Engineer: Which surface does the binder cover on this target, bacterial polyribonucleotide nucleotidyltransferase?

The target sequence is: MKIAATDGDKAQHAIRRIEEITAEIEVGRIYNGKVTRIVDFGAFVAIGGGKEGLVHISQIADKRVEKVTDYLQMGQEVPVKVLEVDRQGRVRLSIKEATEQTPSAAAPEAPAAEQGE

The starting design, a 90-residue minibinder, is: SKEFLDEFMNLAFDWRELLNQVESPRKLRDFEEDFRDFHHIFRDVTENGRVRRNRRRFRRLVRRMRRHGLPRRLSRRMIRLMRRVFRRYQ

Folding the sequences together gives this model.
């Protein structure tokens, strides 16, 4: 019995899988990361496709961070922005540049254009 | 400075790769302790300017890293970085 999806549907599915496998990391893009290791100087964060980057402690928040564990925990999902990818494929990430507001500030003032903030 | 931090980050990446190759739980703990103390010394010098006491701490750390068997390709780069950091902040 050969009642199957159309050839177009199979081709579309295969194209999508190829695109997922070959996706490259883009500088300036924000990814949904997952903390894989916490160290004294920051956190290693998985960003998909078997890639892992490093968020330095200075890139966690807009203020001085004394302890990484005050802001991050193992397995935490957190948005991260790619700052740089070097020639060896090592990825430097930022949490503070990926977020539009601090963790403690939930409702910033309206960004009215005439406000000279 | 940015140059020293960039070098530290490169060392941190290579240290991370080293840990993936280590099977001994004791070596893992030893290498983690060594790199943690390296970071503390680096940060105390570059942020607080405390060169004299950290020179002594770093010499002790180098001897400990040798005892622990930290690969020379990594430890030599750590030493080279700290030599330049100490010179800059003395």
């Amino acid at each position: 019995m050969k009642i199957a999806a159309t050839d177009g549907d199979k081709a579309q599915h295969a194209i999508r899988r190829i695109e997922e496998i070959t996706a490259e990391i883009e500088v300036g893009r924000i990814y949904n990361g997952k903390v894989t290791r916490i160290v004294d100087f920051g956190a290693f964060v998985a960003i998909g496709g078997g890639k892992e980057g490093l968020v330095h402690i200075s890139q966690i928040a807009d203020k001085r961070v004394e302890k990484v564990t005050d802001y991050l925990q193992m397995g935490q999902e957190v948005p991260v922005k790619v700052l740089e990818v070097d020639r060896q494929g090592r990825v430097r990430l930022s949490i503070k540049e990926a977020t539009e507001q601090t963790p403690s500030a939930a409702a910033p003032e309206a960004p009215a254009a005439e406000q000279g903030e | 400075s940015k140059e020293f931090l960039d070098e530290f980050m490169n060392l941190a990446f290579d240290w991370r790769e080293l840990l993936n190759q280590v099977e001994s739980p004791r070596k893992l703990r030893d290498f983690e302790e060594d790199f943690r103390d390296f970071h503390h010394i680096f940060r105390d010098v570059t942020e607080n300017g405390r060169v004299r006491r950290n020179r002594r701490r770093f010499r002790r750390l180098v001897r400990r890293m040798r005892r622990h068997g930290l690969p020379r390709r990594l430890s030599r780069r750590m030493i080279r970085l700290m030599r330049r950091v100490f010179r800059r902040y003395q």

Analyst: It covers several strands and their adjoining loops. The target offers hydrophobic side chains there, V39, F41, F44, L54 and I57, along with H56 and the charged R37, D40, E52, R64, R90 and R92. Every structure and binding outcome we discuss is a computed prediction, with no experimental measurement behind it.

The binder's first helix lays M9 and F13 on the strands, while its second runs along the loops. Binder residues F8, A12, F35 and H39 gather around target F41. Each trial edits the best design so far, the incumbent, and is compared with it.

Engineer: What happens in the first trial, D6->N + F86->L?

Analyst: Predicted binding is improved, and both edits enter the incumbent. In the first helix, binder D6 forms a salt bridge with target R92. N6 replaces that with a hydrogen bond and keeps the backbone hydrogen bond. Position 86, in the fourth helix, has no lasting contact with the target before or after. Since the edits come together, neither can take the credit.

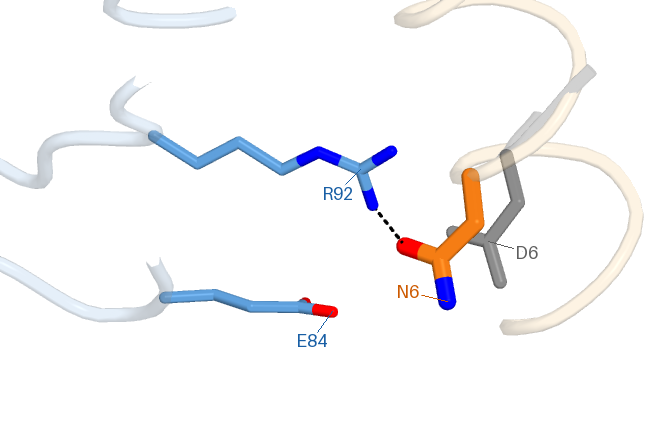
D6->N beside target E84 and R92, with the old side chain in gray, the new one in orange and target residues in blue. These views use one predicted model apiece and draw its polar contacts as dashes; the text goes by what most predictions agree on, which may be fewer bonds.

Engineer: And L5->N, in the first helix?

Analyst: It is predicted to be beneficial and is carried forward. Binder L5 rests against target H56, whereas N5 has no stable partner. Binder F13 shifts from target F44 toward V91 and R92, while binder F8 and W15 lose touch with target H56 and F41, respectively. Removing the leucine may let the helix settle better on the strands.

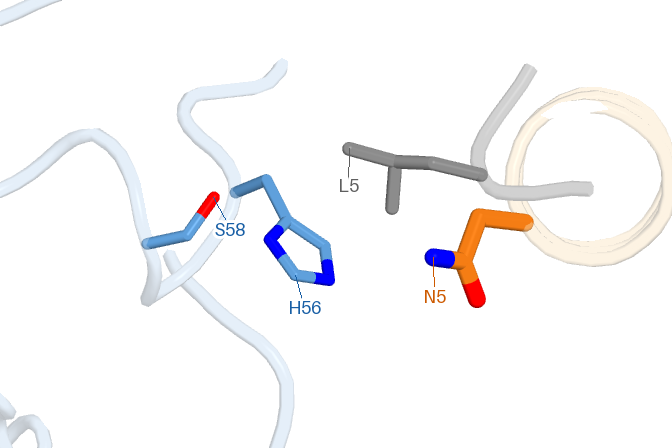
L5->N, shown with target H56 and S58.

Engineer: How does F13->W fare?

Analyst: Predicted binding is greatly reduced, so F13 stays. The tryptophan still meets target G53, L54 and R90, but trades V91 and R92 for F44 and E52. Binder N6 loses its backbone hydrogen bond to target R92, and binder N10 its hydrogen bond there. The larger ring probably displaces this stretch of helix from the arginine.

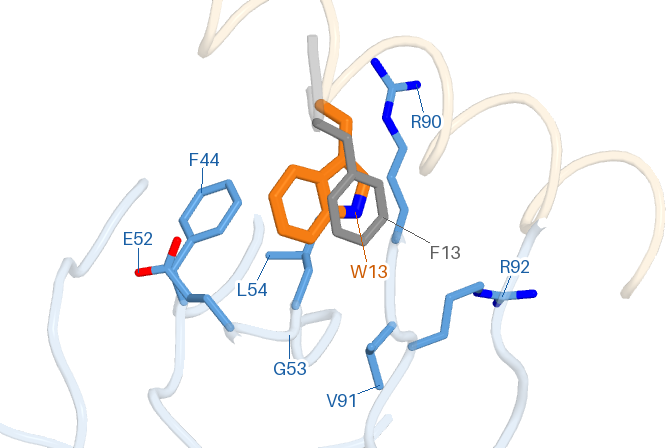
F13->W among target F44, E52, L54, R90, V91 and R92.

Engineer: What about F8->V + A12->P?

Analyst: The pair is predicted to be strongly deleterious and is dropped. Both original residues lie against target F41, and the variant cannot be placed reliably on the target. Proline lacks the amide hydrogen that a helix needs, and valine removes an aromatic face, so either could be responsible.

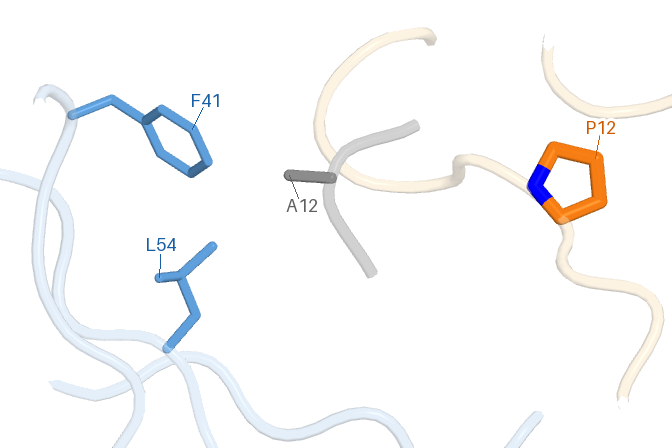
A12->P near target F41 and L54, with the variant laid onto the earlier design's pose.

Engineer: What comes of A12->M + F35->W?

Analyst: Predicted binding is sharply reduced, and neither edit is kept. These binder positions flank target F41 from different helices, and both gain bulk. Crowding around that ring is plausible, but the variant's placement is too uncertain to show it or to single out an edit.

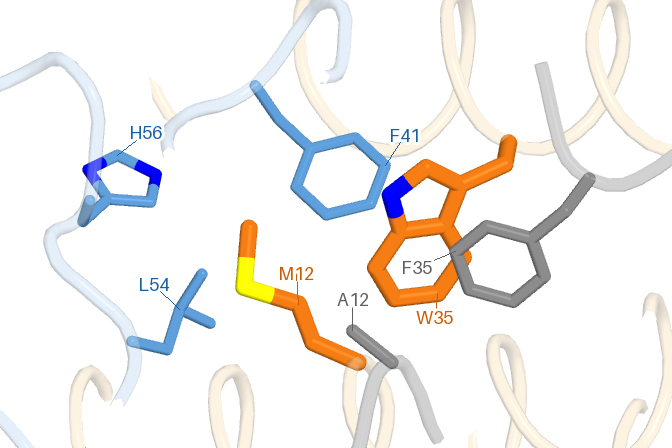
A12->M + F35->W with target F41, L54 and H56.

Engineer: How does R16->K compare with the incumbent?

Analyst: It is predicted to be highly deleterious, so the arginine remains. Like binder R16, the lysine forms a salt bridge with target E52 and touches R37 and F44. Those contacts do little to explain so large a loss. Binder F13 does slip from target V91 and R92 back to F44, which suggests that arginine's longer, flat-ended side chain helps position the helix.

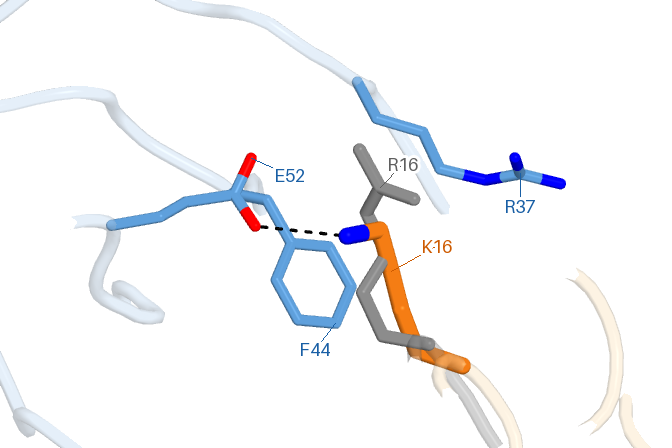
R16->K beside target R37, F44 and E52.

Engineer: What does N6->W do?

Analyst: Predicted binding is much reduced, and the edit is discarded. Binder N6 hydrogen-bonds to target R92, including through the backbone, while tryptophan only leans on E84 and R92. A small polar group appears to suit this charged spot better than a broad ring.

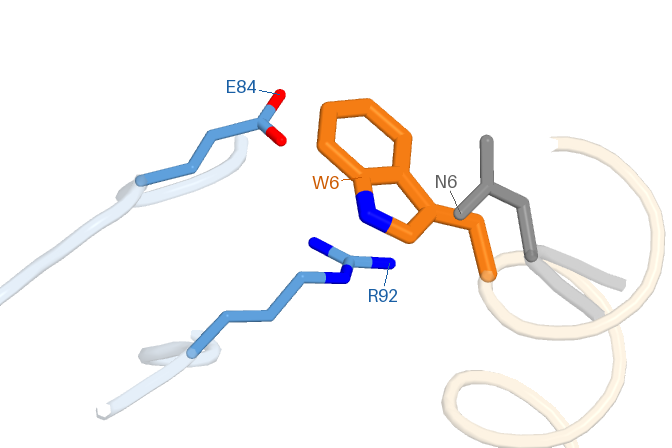
N6->W next to target E84 and R92.

Engineer: And R16->D?

Analyst: This charge reversal is predicted to be strongly deleterious and is not kept. Aspartate pairs with target R37, relieving a close approach of positive charges, but it now faces the negative E52, the arginine's former partner. Farther along the helix, binder N6 and N10 lose hydrogen bonding to target R92. Taken with the lysine result, this suggests that both charge and shape matter at position 16.

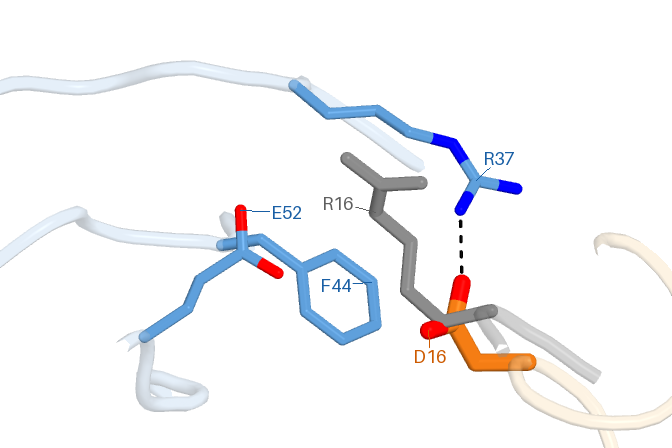
R16->D with target R37, F44 and E52.

Engineer: What is the outcome of W15->I + H39->N?

Analyst: Predicted binding is greatly reduced, leaving the incumbent in place. Binder W15 covers target V39, and binder H39, in the second helix, sits against target D40 and F41. Both replacements are smaller and may cover that loop poorly, though there is no dependable model of the complex to confirm it.

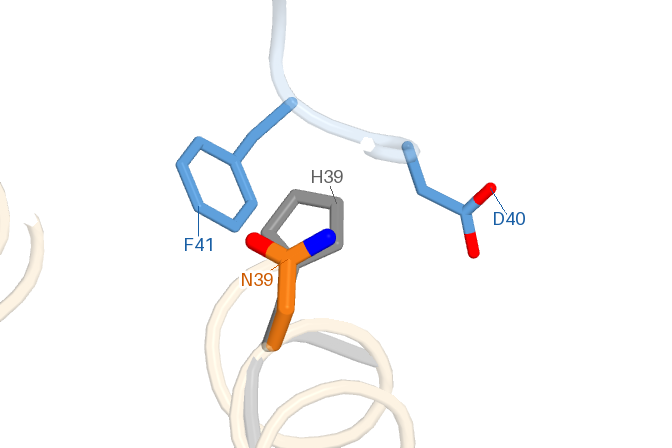
H39->N near target D40 and F41, with the variant superimposed on the earlier design's pose.

Engineer: What does F8->V do by itself?

Analyst: It is predicted to be strongly deleterious, so F8 is retained. Valine no longer reaches target F41, and binder F13 moves off target V91 and R92. The short, branched side chain seems unable to stand in for ring-against-ring packing. This edit could account for much of the earlier loss alongside proline, although that does not clear the proline.

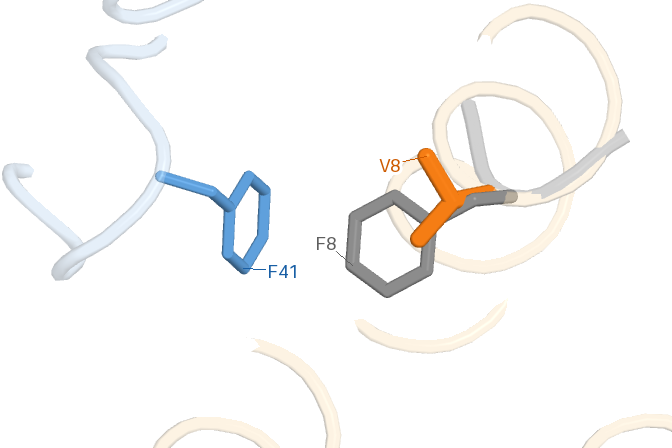
F8->V beside target F41.

Engineer: And F35->I, in the second helix?

Analyst: Predicted binding is again sharply reduced, and F35 stays. Isoleucine only grazes target F41, where the phenylalanine lies against it. Binder W15 also moves from target V39 to F41, and binder F13 loses target R92. An aromatic partner seems to suit this side of F41 too.

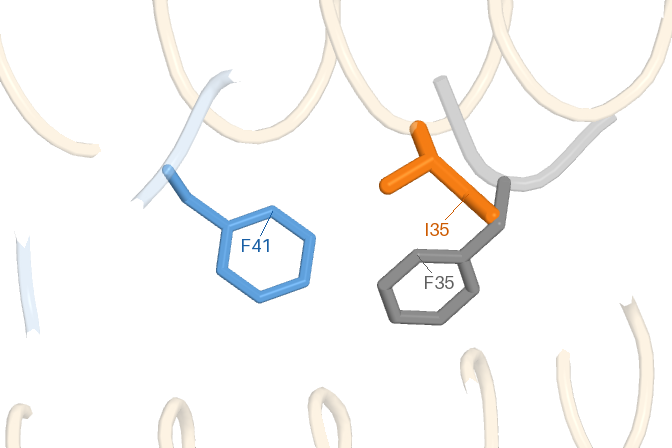
F35->I next to target F41.

Engineer: How does D14->A turn out?

Analyst: The edit is predicted to be deleterious, though less severely, and is left out. Binder D14 forms a salt bridge with target R90, which alanine hardly reaches. Binder E17 pairs with that arginine instead, perhaps making up part of the loss.

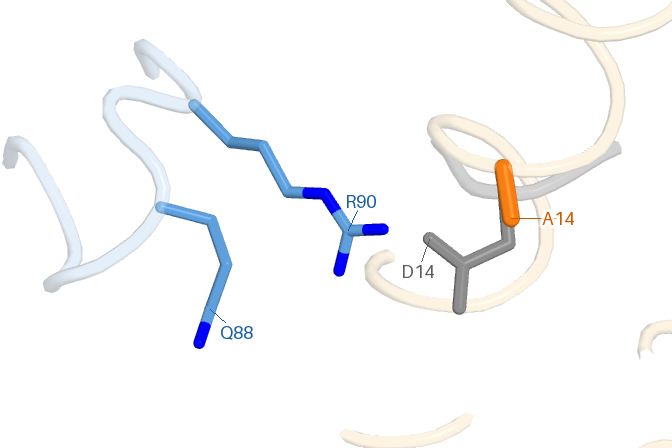
D14->A with target Q88 and R90.

Engineer: What about H39->L?

Analyst: Predicted binding is heavily reduced, so the incumbent stands. Binder H39 contacts target D40 and F41, but with leucine no reliable bound arrangement emerges. Hydrophobicity alone appears insufficient here. A flat ring or a hydrogen-bonding group may be needed, and leucine has neither.

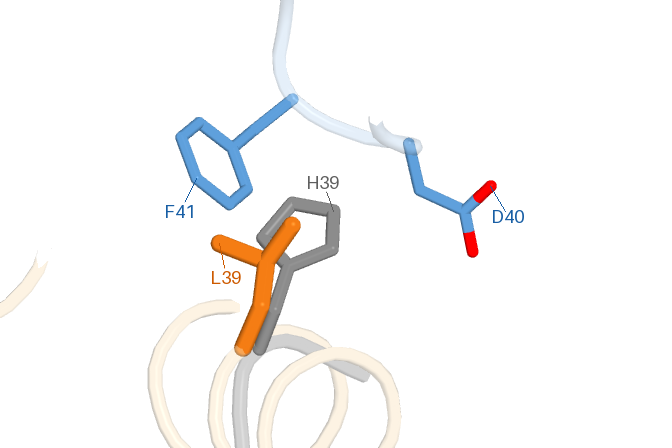
H39->L beside target D40 and F41.

Engineer: What follows from M9->L + F35->L?

Analyst: Together they are predicted to be highly deleterious, and both are dropped. Binder M9 stretches across target L54, H56 and R92, while binder F35 meets target F41. The variant's position is too uncertain to give new contacts. Branched leucine might fit poorly in place of flexible methionine, or the missing ring at 35 might be enough, as with isoleucine.

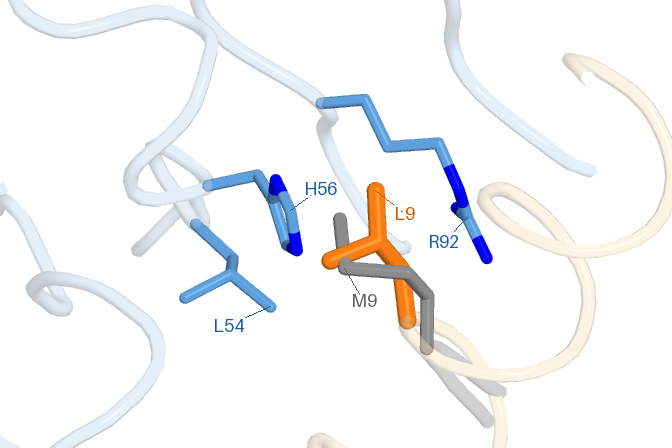
M9->L among target L54, H56 and R92.

Engineer: How does F8->Y fare?

Analyst: Predicted binding is greatly reduced, and phenylalanine is kept. Tyrosine still lies against target F41, and the visible loss is the backbone hydrogen bond between binder N6 and target R92. The added hydroxyl may be hard to accommodate and may nudge the helix, but the contacts only partly explain the result.

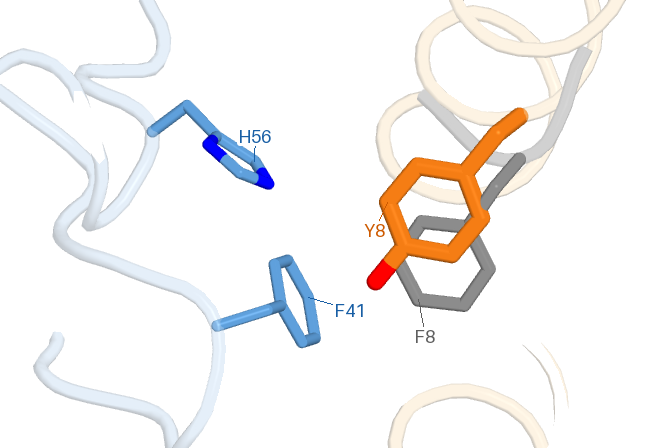
F8->Y with target F41 and H56.

Engineer: And H39->W?

Analyst: This is predicted to be beneficial, and W39 joins the incumbent. Tryptophan keeps the contacts with target D40 and F41, extends to I57 and donates a hydrogen bond to the backbone of D40. Binder R43 also gains a hydrogen bond to the backbone of target V65, and binder W15 regains target F41. The indole offers a broad ring and an NH group together, which probably explains why it suits a site where leucine does not.

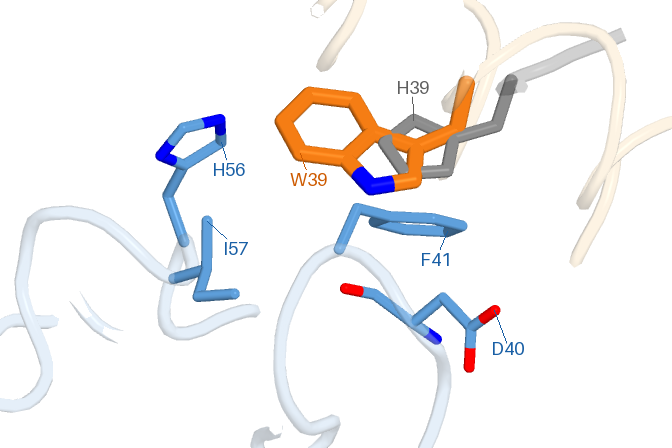
H39->W among target D40, F41, H56 and I57.

Engineer: What happens with N6->D + W39->H?

Analyst: Predicted binding is reduced, so neither reversion is adopted. Binder D6 recovers its salt bridge with target R92. Histidine gives up target I57 and the bond to the D40 backbone, and binder R43 lets go of target V65. The lost contacts point toward position 39, although this trial alone cannot separate the edits.

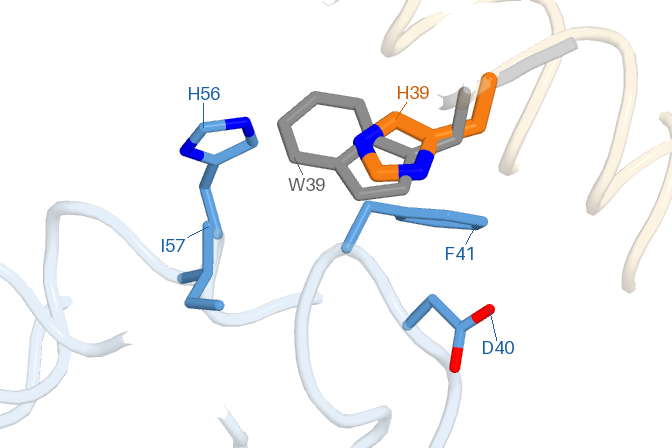
W39->H with target D40, F41, H56 and I57.

Engineer: And N6->D alone?

Analyst: It is predicted to be neutral, and the incumbent keeps N6. Aspartate swaps a hydrogen bond for a salt bridge with target R92 while preserving the backbone hydrogen bond, so either small polar residue seems to serve. That implicates W39->H in the previous loss, and it cautions against crediting the first trial's gain to asparagine.

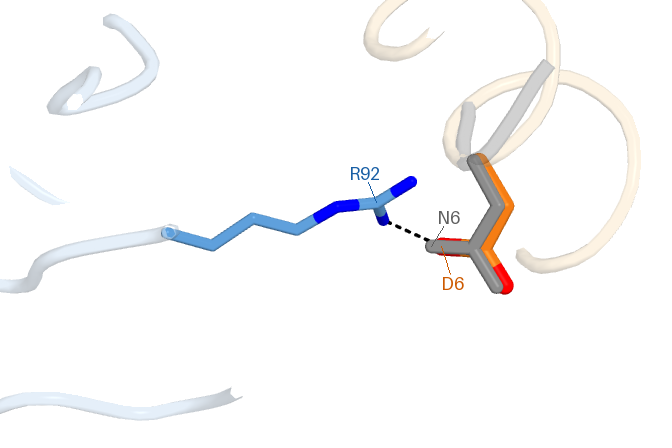
N6->D beside target R92.

Engineer: What does R16->M + E32->I give?

Analyst: Predicted binding is reduced, and the pair is set aside. Methionine touches target R37 and F44 but cannot form the salt bridge with E52. In the second helix, isoleucine gives up the salt bridge from binder E32 to target R37 and scarcely meets that residue. Binder E17 gains a pairing with target R90, apparently too little to compensate. Either lost charge pair could contribute.

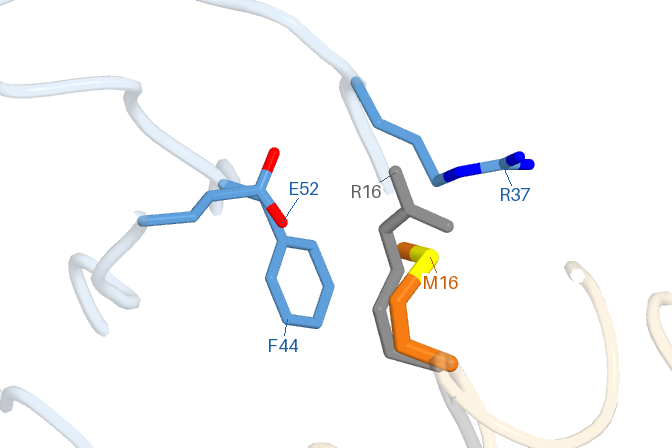
R16->M near target R37, F44 and E52.

Engineer: Which design is best overall?

Analyst: It carries L5->N + D6->N + H39->W + F86->L. Its predicted binding is greatly improved over the start, and its interface is modelled with confidence.

Its sequence is: SKEFNNEFMNLAFDWRELLNQVESPRKLRDFEEDFRDFWHIFRDVTENGRVRRNRRRFRRLVRRMRRHGLPRRLSRRMIRLMRRVLRRYQ

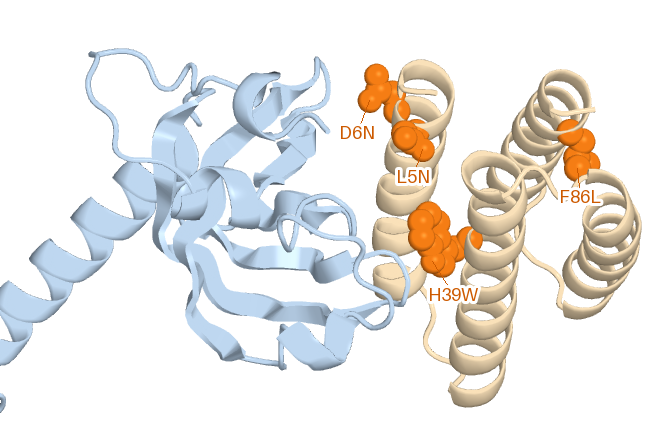
The whole final complex, with the target in pale blue, the binder in pale orange and side chains that differ from the start as orange spheres.

Engineer: So what does this target want from a binder?

Analyst: The predictions favor a close aromatic enclosure of target F41, with phenylalanines at binder positions 8 and 35 and a tryptophan at 39 that also bonds to the loop backbone. On the strands, they favor binder F13 against target L54, R90, V91 and R92. The binder's small A12, flexible M9 and broad W15 complete the packing, though these are changed only in paired edits, so their individual requirements are less certain.

Around that core, the predictions favor matched polar partners: asparagine or aspartate at binder position 6 for target R92, aspartate at 14 for target R90, arginine at 16 for target E52, and possibly glutamate at 32 for target R37. At binder position 5, asparagine with no lasting contact is preferred to a leucine that touches the target.

They argue against replacing the rings around target F41 with aliphatic side chains, putting tryptophan at binder position 6 or 13, and removing the charges at 14 or, probably, 16. Even conservative edits such as F8->Y and R16->K can keep their local contacts and still greatly reduce predicted binding.